Student: What surface of the target does the binder cover?

Tutor: The target is the delta subunit of ATP synthase from a Flavobacteriales bacterium, and the surface in question is mostly helix, with a few loop residues. Every structure we discuss, and every gain, loss or tie, is a computed estimate and not a measurement.

Student: Here is the target: MGKTTVSTRYAKALFQLSSSNNNSEQVLKELKIVSSTIKREDKLFKMVVNPTIKNNTKQSVFTGLFSREVGSVTMKFLNLVIAKGRASCLLDIIEKYEDIYNIDKNISVVEVVSAEPIPAEIKETIKEKARVNGGEILLKEKIDKKLIGGIVIKRGDLQYDASIRKKINSAKRAFKL

And here is the starting binder, a 63-residue minibinder: MDEEDRERFERAARRYAKAMKENDGEPDPETQEAFKEAVEAYRKKGPISAVLDVIELLQELLD

Modelled complex:
């Protein structure tokens, strides 16, 4: 039903536990190993979302695959999510955990998508314009050569691009006429 | 990944599948633990895709 709501509840519970143990950063690193592996291995993704595969089989496979990559807190959490029948939410849960972690550490994630690599001076300008109240900016650069021009800047759910937004707004005003 | 390692893992997977069928999807704890250990051992010696190929076989045996 509310997959985002369920995923947020699992992520908040894990973050509360990992924070009280002072290992929230380590848990994040471990969760990213798991999520990147699922995204890279199509057969693993298919197994995770397949409802006909028994939970104890999914748990056995995950334990065998990840027990040497993640700590006991992370491993127990993965097995709990699977036991509750929420394996298909794992990627979303990990994404929500990272969101909660970043908010807690006052880290703002800004994604910049451009057709060509952005010069360091422009990256610093973007960080300065995005920074609020002295928080840390994590700039994620992505190259998409299919962009017709300009730069797309994404922060949270609000997507804006100074040059493209301006061009779109100008075109909208012109068509009013 | 050599042939002997794959045969050992496949044998563990077949044993697990048999236990799953005999126990309505809840194999005895010893068989479940042996399967988890077999997955871990095979993963140590090769790529994750090789592990998943055998897991795919296991799913076919259960279907």
């Amino acid at each position: 039903m509310g997959k985002t709501t369920v995923s947020t509840r699992y992520a908040k519970a894990l973050f509360q536990l990992s924070s009280s143990n002072n290992n929230s950063e380590q848990v994040l690193k471990e969760l990213k190993i798991v999520s990147s592996t699922i995204k890279r291995e199509d057969k693993l993704f298919k197994m995770v979302v397949n409802p006909t595969i028994k939970n104890n089989t999914k748990q056995s496979v995950f334990t065998g695959l990840f027990s040497r990559e993640v700590g006991s807190v992370t491993m127990k959490f993965l097995n709990l999510v699977i036991a509750k029948g929420r394996a298909s939410c794992l990627l979303d849960i990990i994404e929500k955990y990272e969101d909660i972690y970043n908010i807690d550490k006052n880290i703002s994630v800004v994604e910049v998508v451009s057709a060509e690599p952005i010069p360091a001076e422009i990256k610093e300008t973007i960080k300065e314009k995005a920074r609020v109240n002295g928080g840390e900016i994590l700039l994620k650069e992505k190259i998409d050569k299919k962009l017709i021009g300009g730069i797309v800047i994404k922060r949270g759910d609000l997507q804006y691009d100074a040059s493209i937004r301006k061009k779109i707004n100008s075109a909208k005003r012109a068509f009013k006429l | 990944m050599d042939e002997e390692d794959r045969e050992r893992f496949e044998r563990a997977a077949r044993r697990y599948a048999k236990a799953m069928k005999e126990n309505d999807g809840e194999p005895d704890p010893e068989t479940q633990e042996a399967f988890k250990e077999a997955v871990e051992a095979y993963r140590k010696k090769g790529p994750i895709s090789a592990v998943l190929d055998v897991i795919e076989l296991l799913q076919e045996l259960l279907d």

Each candidate edits the best binder so far, the incumbent. What happens with Y16S and E40D?

Tutor: The starting design has no reliable pose, so binder Tyr16 in helix 1 and Glu40 in helix 2 have no known partners. The candidate ranks lower. Both side chains shrink, but with its placement also uncertain, no contact explains the drop.

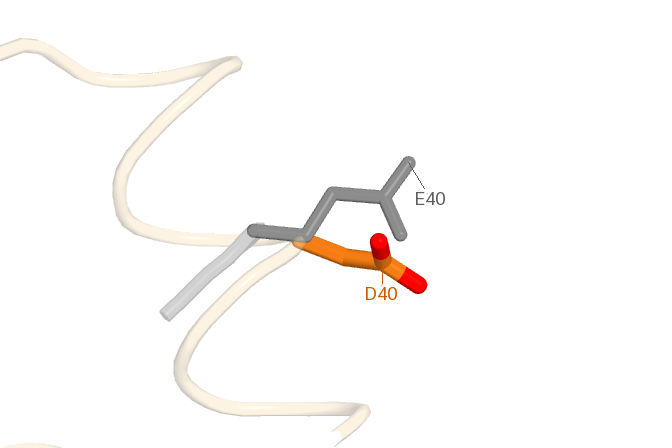
E40D with the old binder laid onto the new pose and no target residue near enough to draw; close-ups show old side chains in gray, new ones in orange and target residues in blue. These views use one predicted model apiece and draw its polar contacts as dashes; the discussion ignores those that don't recur across predictions.

Student: What about D53W and E56W?

Tutor: These replace helix 3 acids that have no assigned contacts. Computed binding goes down. Bulky tryptophans offer plenty of surface to bury, yet no dependable pose emerges.

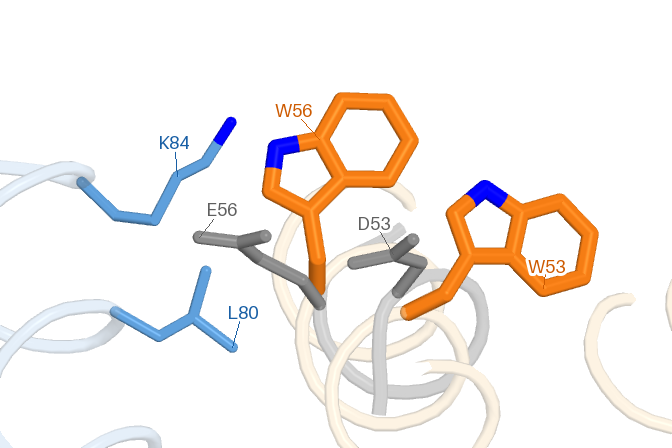
E56W and D53W near target Leu80 and Lys84, with the old binder laid onto the new pose.

Student: And M20I, G25N and L52G?

Tutor: They fall in helix 1, a loop and helix 3, all without established partners. The set is predicted to impair binding, and placement stays unresolved. Glycine may weaken helix 3, though that is only an inference.

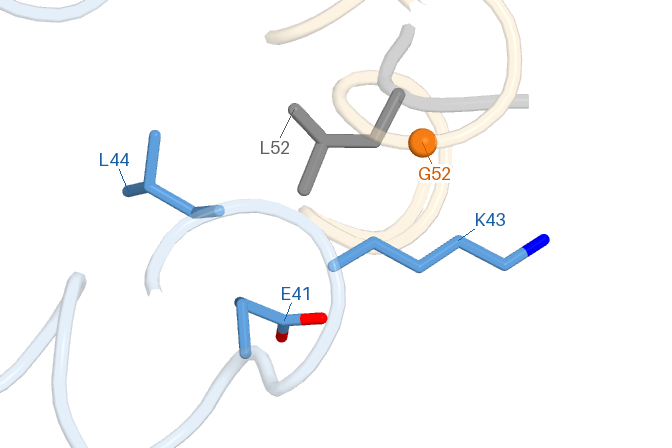
L52G beside target Glu41, Lys43 and Leu44.

Student: How do F35Y and V39E fare?

Tutor: Both start as hydrophobic helix 2 residues whose contacts are unknown. This candidate ranks lower. Adding a hydroxyl and a charge could make that face harder to bury, but there is no trustworthy pose to check against.

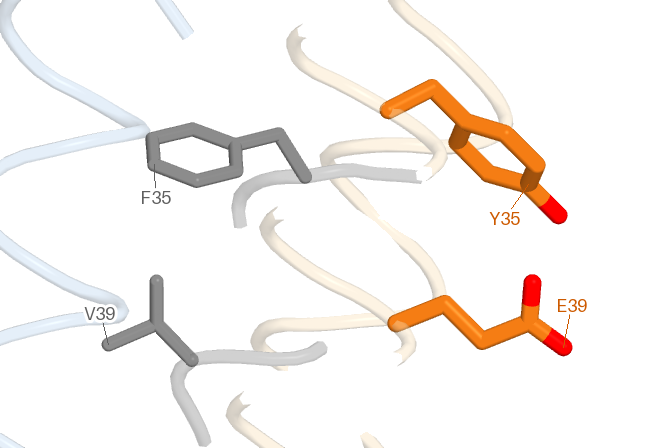
V39E and F35Y with the old binder laid onto the new pose and no target residue near enough to draw.

Student: Next come S49F and L52F.

Tutor: Neither helix 3 residue has a defined partner. With phenylalanines there, computed binding falls. The binder still finds no clear site, leaving the cause open.

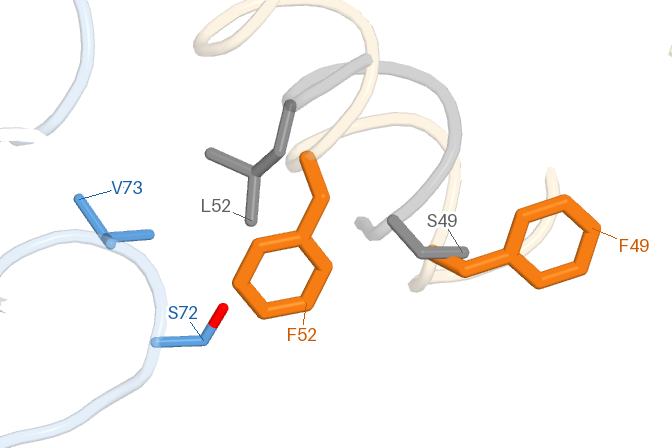
L52F and S49F near target Ser72 and Val73, with the old binder laid onto the new pose.

Student: What do Y16M, D53E and L58I do?

Tutor: They alter helices 1 and 3, where the old contacts are undetermined. Together they rank below the incumbent. The pose remains doubtful, and no single edit can be blamed.

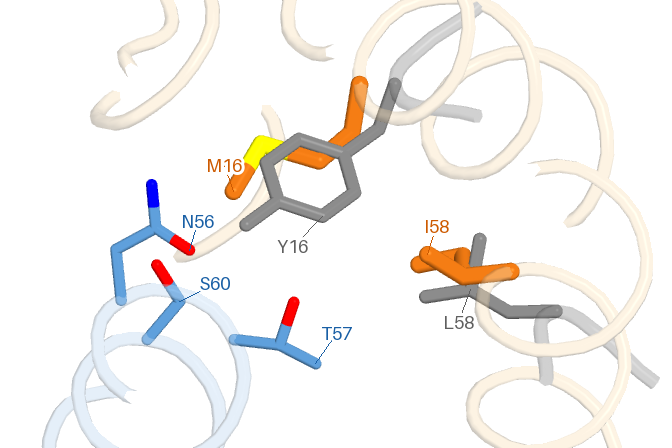
Y16M and L58I with target Asn56, Thr57 and Ser60.

Student: And Q32N with K36H?

Tutor: Binder Gln32 and Lys36 lie a turn apart on helix 2, with no known partners. The pair is predicted to weaken binding. These shorter polar side chains yield no convincing pose, so contacts offer no explanation.

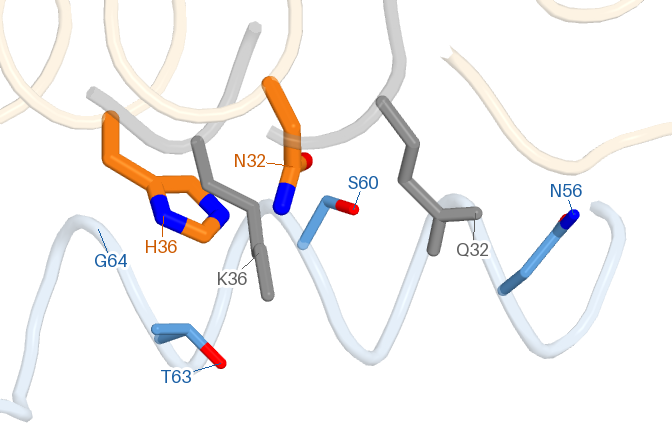
K36H and Q32N with target Asn56, Ser60, Thr63 and Gly64.

Student: What about K36I with I55V?

Tutor: Binder Lys36 in helix 2 and Ile55 in helix 3 likewise have no known partners. Computed binding goes up sharply, and a well-defined pose appears. Ile36 rests against the target's Ser60 and Thr63, while Val55 grazes its Met47 and Val61. A compact hydrophobic side chain probably suits those small helical residues better than a charged lysine, although the edits share the credit. This becomes the incumbent.

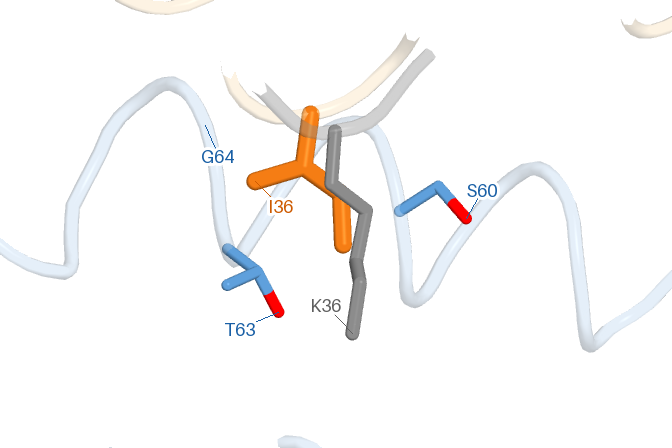
K36I beside target Ser60, Thr63 and Gly64.

Student: From there, what do Q32M, E40P and I48V do?

Tutor: Binder Gln32 hydrogen-bonds to target Ser60. Glu40 lies against target Gly64 and Arg68, forming a salt bridge with the arginine, and Ile48 meets target Glu41 and Leu65. The candidate ranks far lower and loses its defined pose. Proline could distort helix 2, but removing polar partners and trimming Ile48 may matter too.

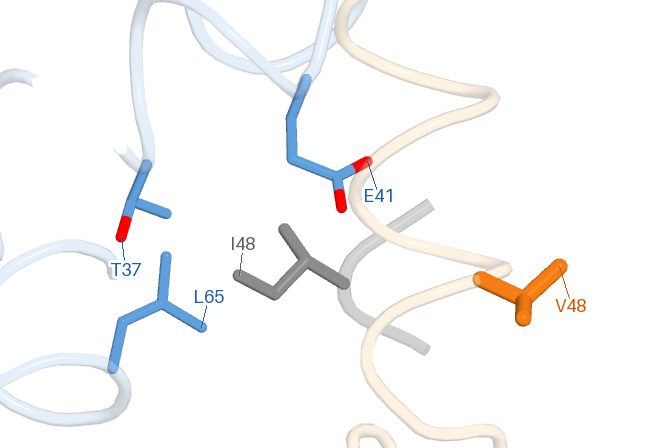
I48V with target Thr37, Glu41 and Leu65, the variant laid onto the earlier design's pose.

Student: How about Y16H, D53A and L58I?

Tutor: Binder Tyr16 hydrogen-bonds to target Ser60 and Asn56, including the latter's backbone, and leans on Thr57 and Ser60. Asp53 pairs with target Lys43, and Leu58 just brushes target Thr57. Computed binding drops steeply, leaving no reliable pose. Histidine may be too short to replace tyrosine's hydroxyl, and alanine cannot form a salt bridge, but the effects are inseparable.

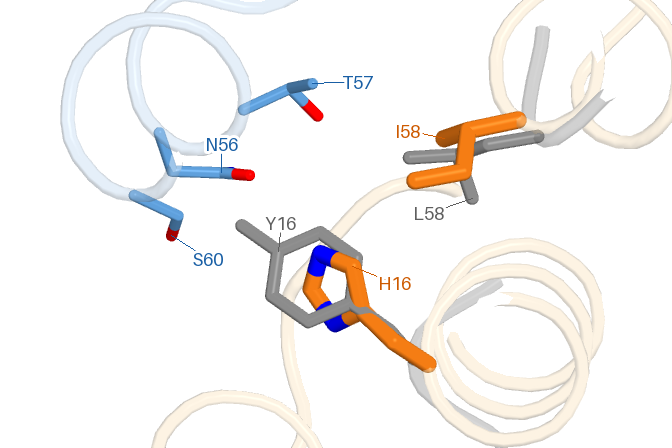
Y16H and L58I with target Asn56, Thr57 and Ser60.

Student: And I36E with L52Q?

Tutor: Binder Ile36 covers target Ser60 and Thr63, and Leu52 covers target Lys43 and Leu44. The edits are predicted to impair binding severely. Placement becomes uncertain, plausibly because polar groups are costly to bury where hydrocarbon sat.

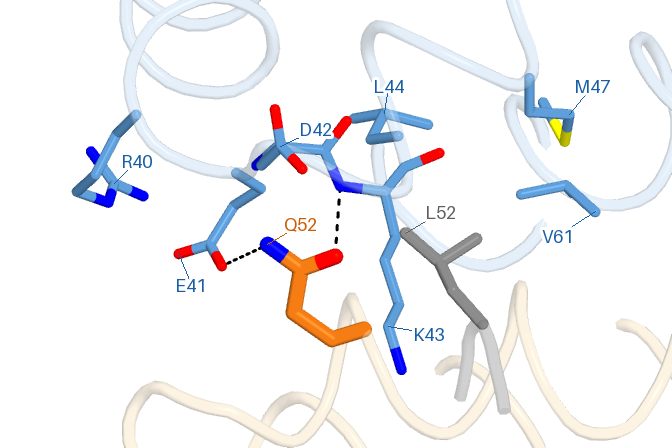
L52Q among target residues including Glu41, Lys43, Leu44 and Met47.

Student: What happens with I36L and L58I?

Tutor: Again Ile36 starts against target Ser60 and Thr63, with Leu58 at the fringe of target Thr57. This ranks far below the incumbent, with no credible pose. Both swaps only move a branch in the side chain, so shape seems to matter beyond hydrophobicity. Which position is sensitive is unclear, since L58I is in other lower-ranking candidates but never alone.

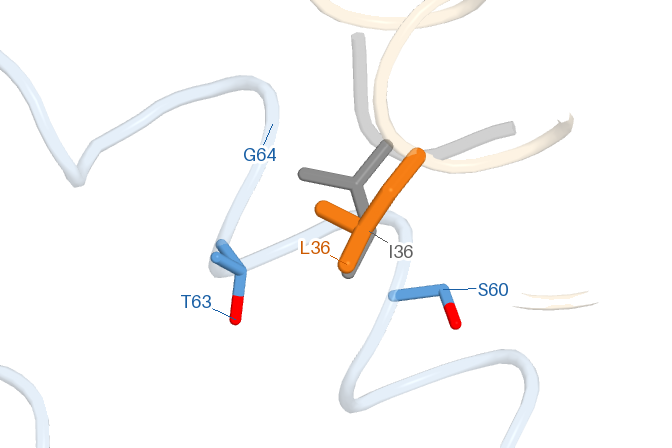
I36L beside target Ser60, Thr63 and Gly64.

Student: Next are K18R, V39L and D53E.

Tutor: Binder Lys18 in helix 1 has no steady target contact, Val39 sits on target Gly64 and Leu65, and Asp53 forms a salt bridge with target Lys43. The combination is predicted to improve binding and becomes the incumbent. Leu39 keeps the old contacts and also reaches target Val61. Arg18 makes no lasting contact, and Glu53 only skims target Lys43.

Elsewhere, the backbone of binder Gly25 gains a hydrogen bond to target Asn56, and Val55 settles against target Val61. Binder Glu40 gains a hydrogen bond to target Ser67 and stops packing against Arg68, though the salt bridge stays. Fuller hydrophobic coverage by Leu39 is the likeliest reason, but that edit is not isolated.

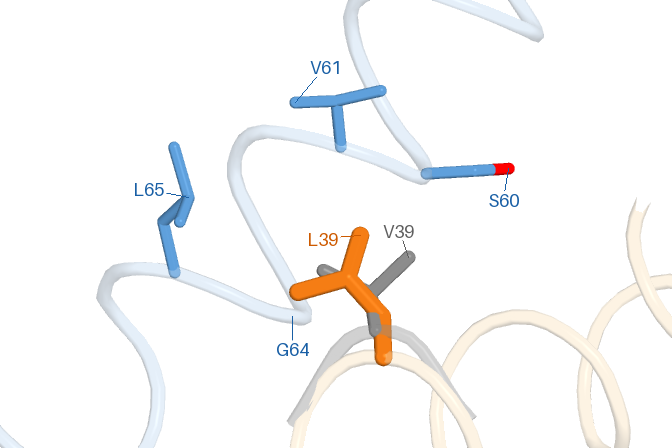
V39L with target Ser60, Val61, Gly64 and Leu65.

Student: What do Y16E and L39K do to it?

Tutor: Binder Tyr16 engages target Asn56, Thr57 and Ser60, while Leu39 spans target Val61, Gly64 and Leu65. Computed binding plunges, and the pose is no longer dependable. Losing the aromatic ring and placing a charge on a hydrophobic patch are both plausible causes.

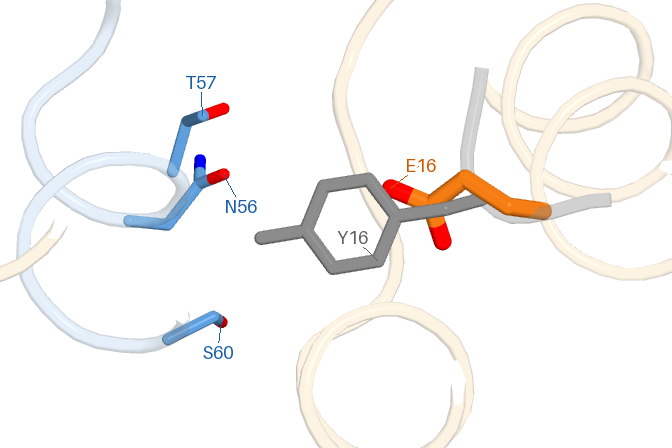
Y16E with target Asn56, Thr57 and Ser60, the variant laid onto the earlier design's pose.

Student: And E40D, I48V and E56N?

Tutor: Binder Glu40 contacts target Gly64, Ser67 and Arg68, and Ile48 touches target Glu41 and Leu65. Glu56 lies along target Lys43 and forms a salt bridge with it. The candidate ranks much lower, without a clear pose. Every edit shortens a contacting side chain, and one removes a charge, so the binder may no longer reach its partners.

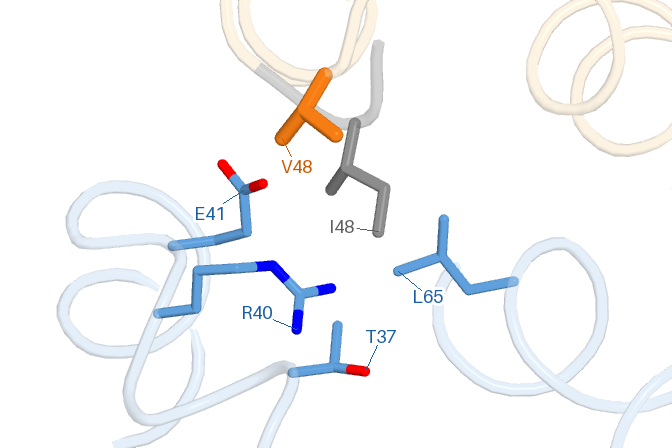
I48V with target Thr37, Arg40, Glu41 and Leu65, the variant laid onto the earlier design's pose.

Student: How do D24G and E60R fare?

Tutor: Neither the binder's loop residue Asp24 nor its helix 3 Glu60 holds a steady target contact. Computed binding is about unchanged, and the incumbent stays. The replacements also stay clear of the target, which probably explains the tolerance, although binder Tyr16 no longer packs against target Thr57.

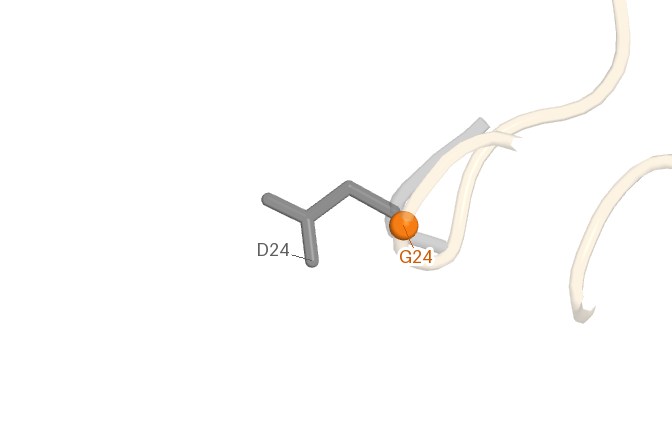
D24G, with no target residue near enough to draw.

Student: What about E40Q, Q59L and L62Q?

Tutor: Binder Glu40 touches target Gly64, hydrogen-bonds to Ser67 and pairs with Arg68. In helix 3, Gln59 rests on target Ile53, and Leu62 has no steady partner. This one ranks lower. Gln40 keeps the same neighbors but trades the salt bridge for a hydrogen bond and packing. Leu59 stays on target Ile53, and Gln62 hydrogen-bonds to target Thr57. Binder Leu52 gains target Glu41, while Leu39 loses target Val61. With gains and losses mixed, the contacts single out no cause.

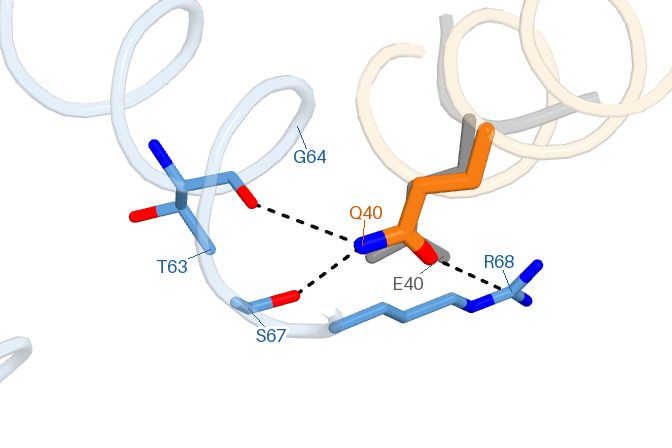
E40Q with target Thr63, Gly64, Ser67 and Arg68.

Student: And M20E, E40R and Q59Y?

Tutor: Binder Met20 lies against target Lys54, Glu40 has its salt bridge to target Arg68, and Gln59 meets target Ile53. The prediction is a large loss of binding. Arg40 keeps target Gly64 and Ser67 but brings a positive charge close to Arg68, and that repulsion is the natural suspect.

Glu20 adds a hydrogen bond to target Thr57, Tyr59 adds target Met47, and binder Leu52 picks up target Glu41. Meanwhile binder Gly25, Leu39 and Arg43 lose target Asn56, Val61 and Leu65, respectively. New contacts alone do not ensure a higher rank.

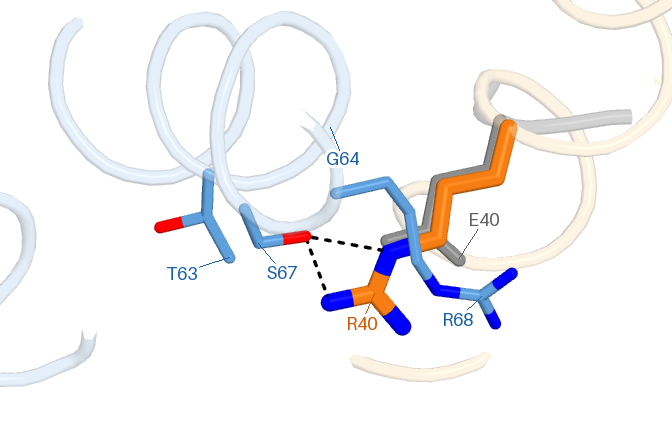
E40R with target Thr63, Gly64, Ser67 and Arg68.

Student: What happens with P27V and E40Q?

Tutor: Binder Pro27, in a loop, lightly touches target Asn56, and Glu40 contacts target Gly64, Ser67 and Arg68. The candidate ranks about level with the incumbent, which stays. Val27 remains marginal, and Gln40 again hydrogen-bonds to target Ser67 and Arg68. Binder Tyr16 loses a hydrogen bond to target Asn56, and Leu39 and Arg43 slip off target Val61 and Leu65.

The salt bridge therefore looks dispensable, unless P27V compensates. That suggests Q59L or L62Q contributes to the drop in the other E40Q candidate.

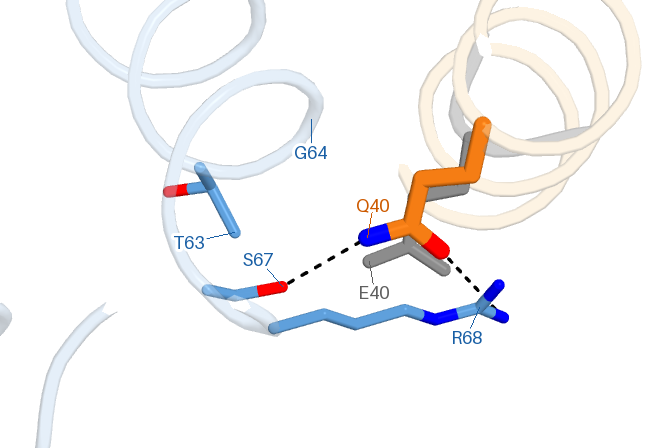
E40Q alongside target Thr63, Gly64, Ser67 and Arg68.

Student: Which design is best overall?

Tutor: The one carrying K36I and I55V plus K18R, V39L and D53E. It ranks far above the start and has a confidently predicted interface.

Its sequence is: MDEEDRERFERAARRYARAMKENDGEPDPETQEAFIEALEAYRKKGPISAVLEVVELLQELLD

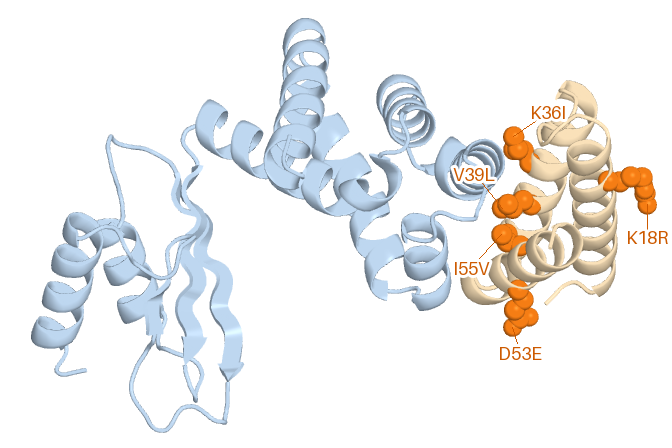
The final complex, with the target pale blue, the binder pale orange and side chains that differ from the start as orange spheres.

Student: So what does this target want from a binder?

Tutor: The predictions favor well-fitted hydrophobic side chains along the target helix from Ser60 to Leu65. Binder Phe35 covers Ser60 and Val61, Ile36 covers Ser60 and Thr63, and Leu39 spans Val61, Gly64 and Leu65. From helix 3, Ile48, Leu52 and Val55 extend the patch over target Leu65, Leu44 and Val61.

Around that, they favor polar partners with enough reach: binder Tyr16, Gln32 and the Gly25 backbone for target Asn56 and Ser60, glutamate or perhaps glutamine at 40 for target Ser67 and Arg68, and Glu56 for target Lys43. Binder Met20, Arg43 and Gln59 add packing against target Lys54, Leu65 and Ile53.

Since the edits come in groups, the warnings are inferences. The predictions argue against charged or polar groups at binder positions 36, 39 and 52, replacing Tyr16, shortening Ile48, and putting proline or a positive charge at 40. Even leucine for isoleucine at 36 deserves caution, because this surface appears to select for shape as well as chemistry.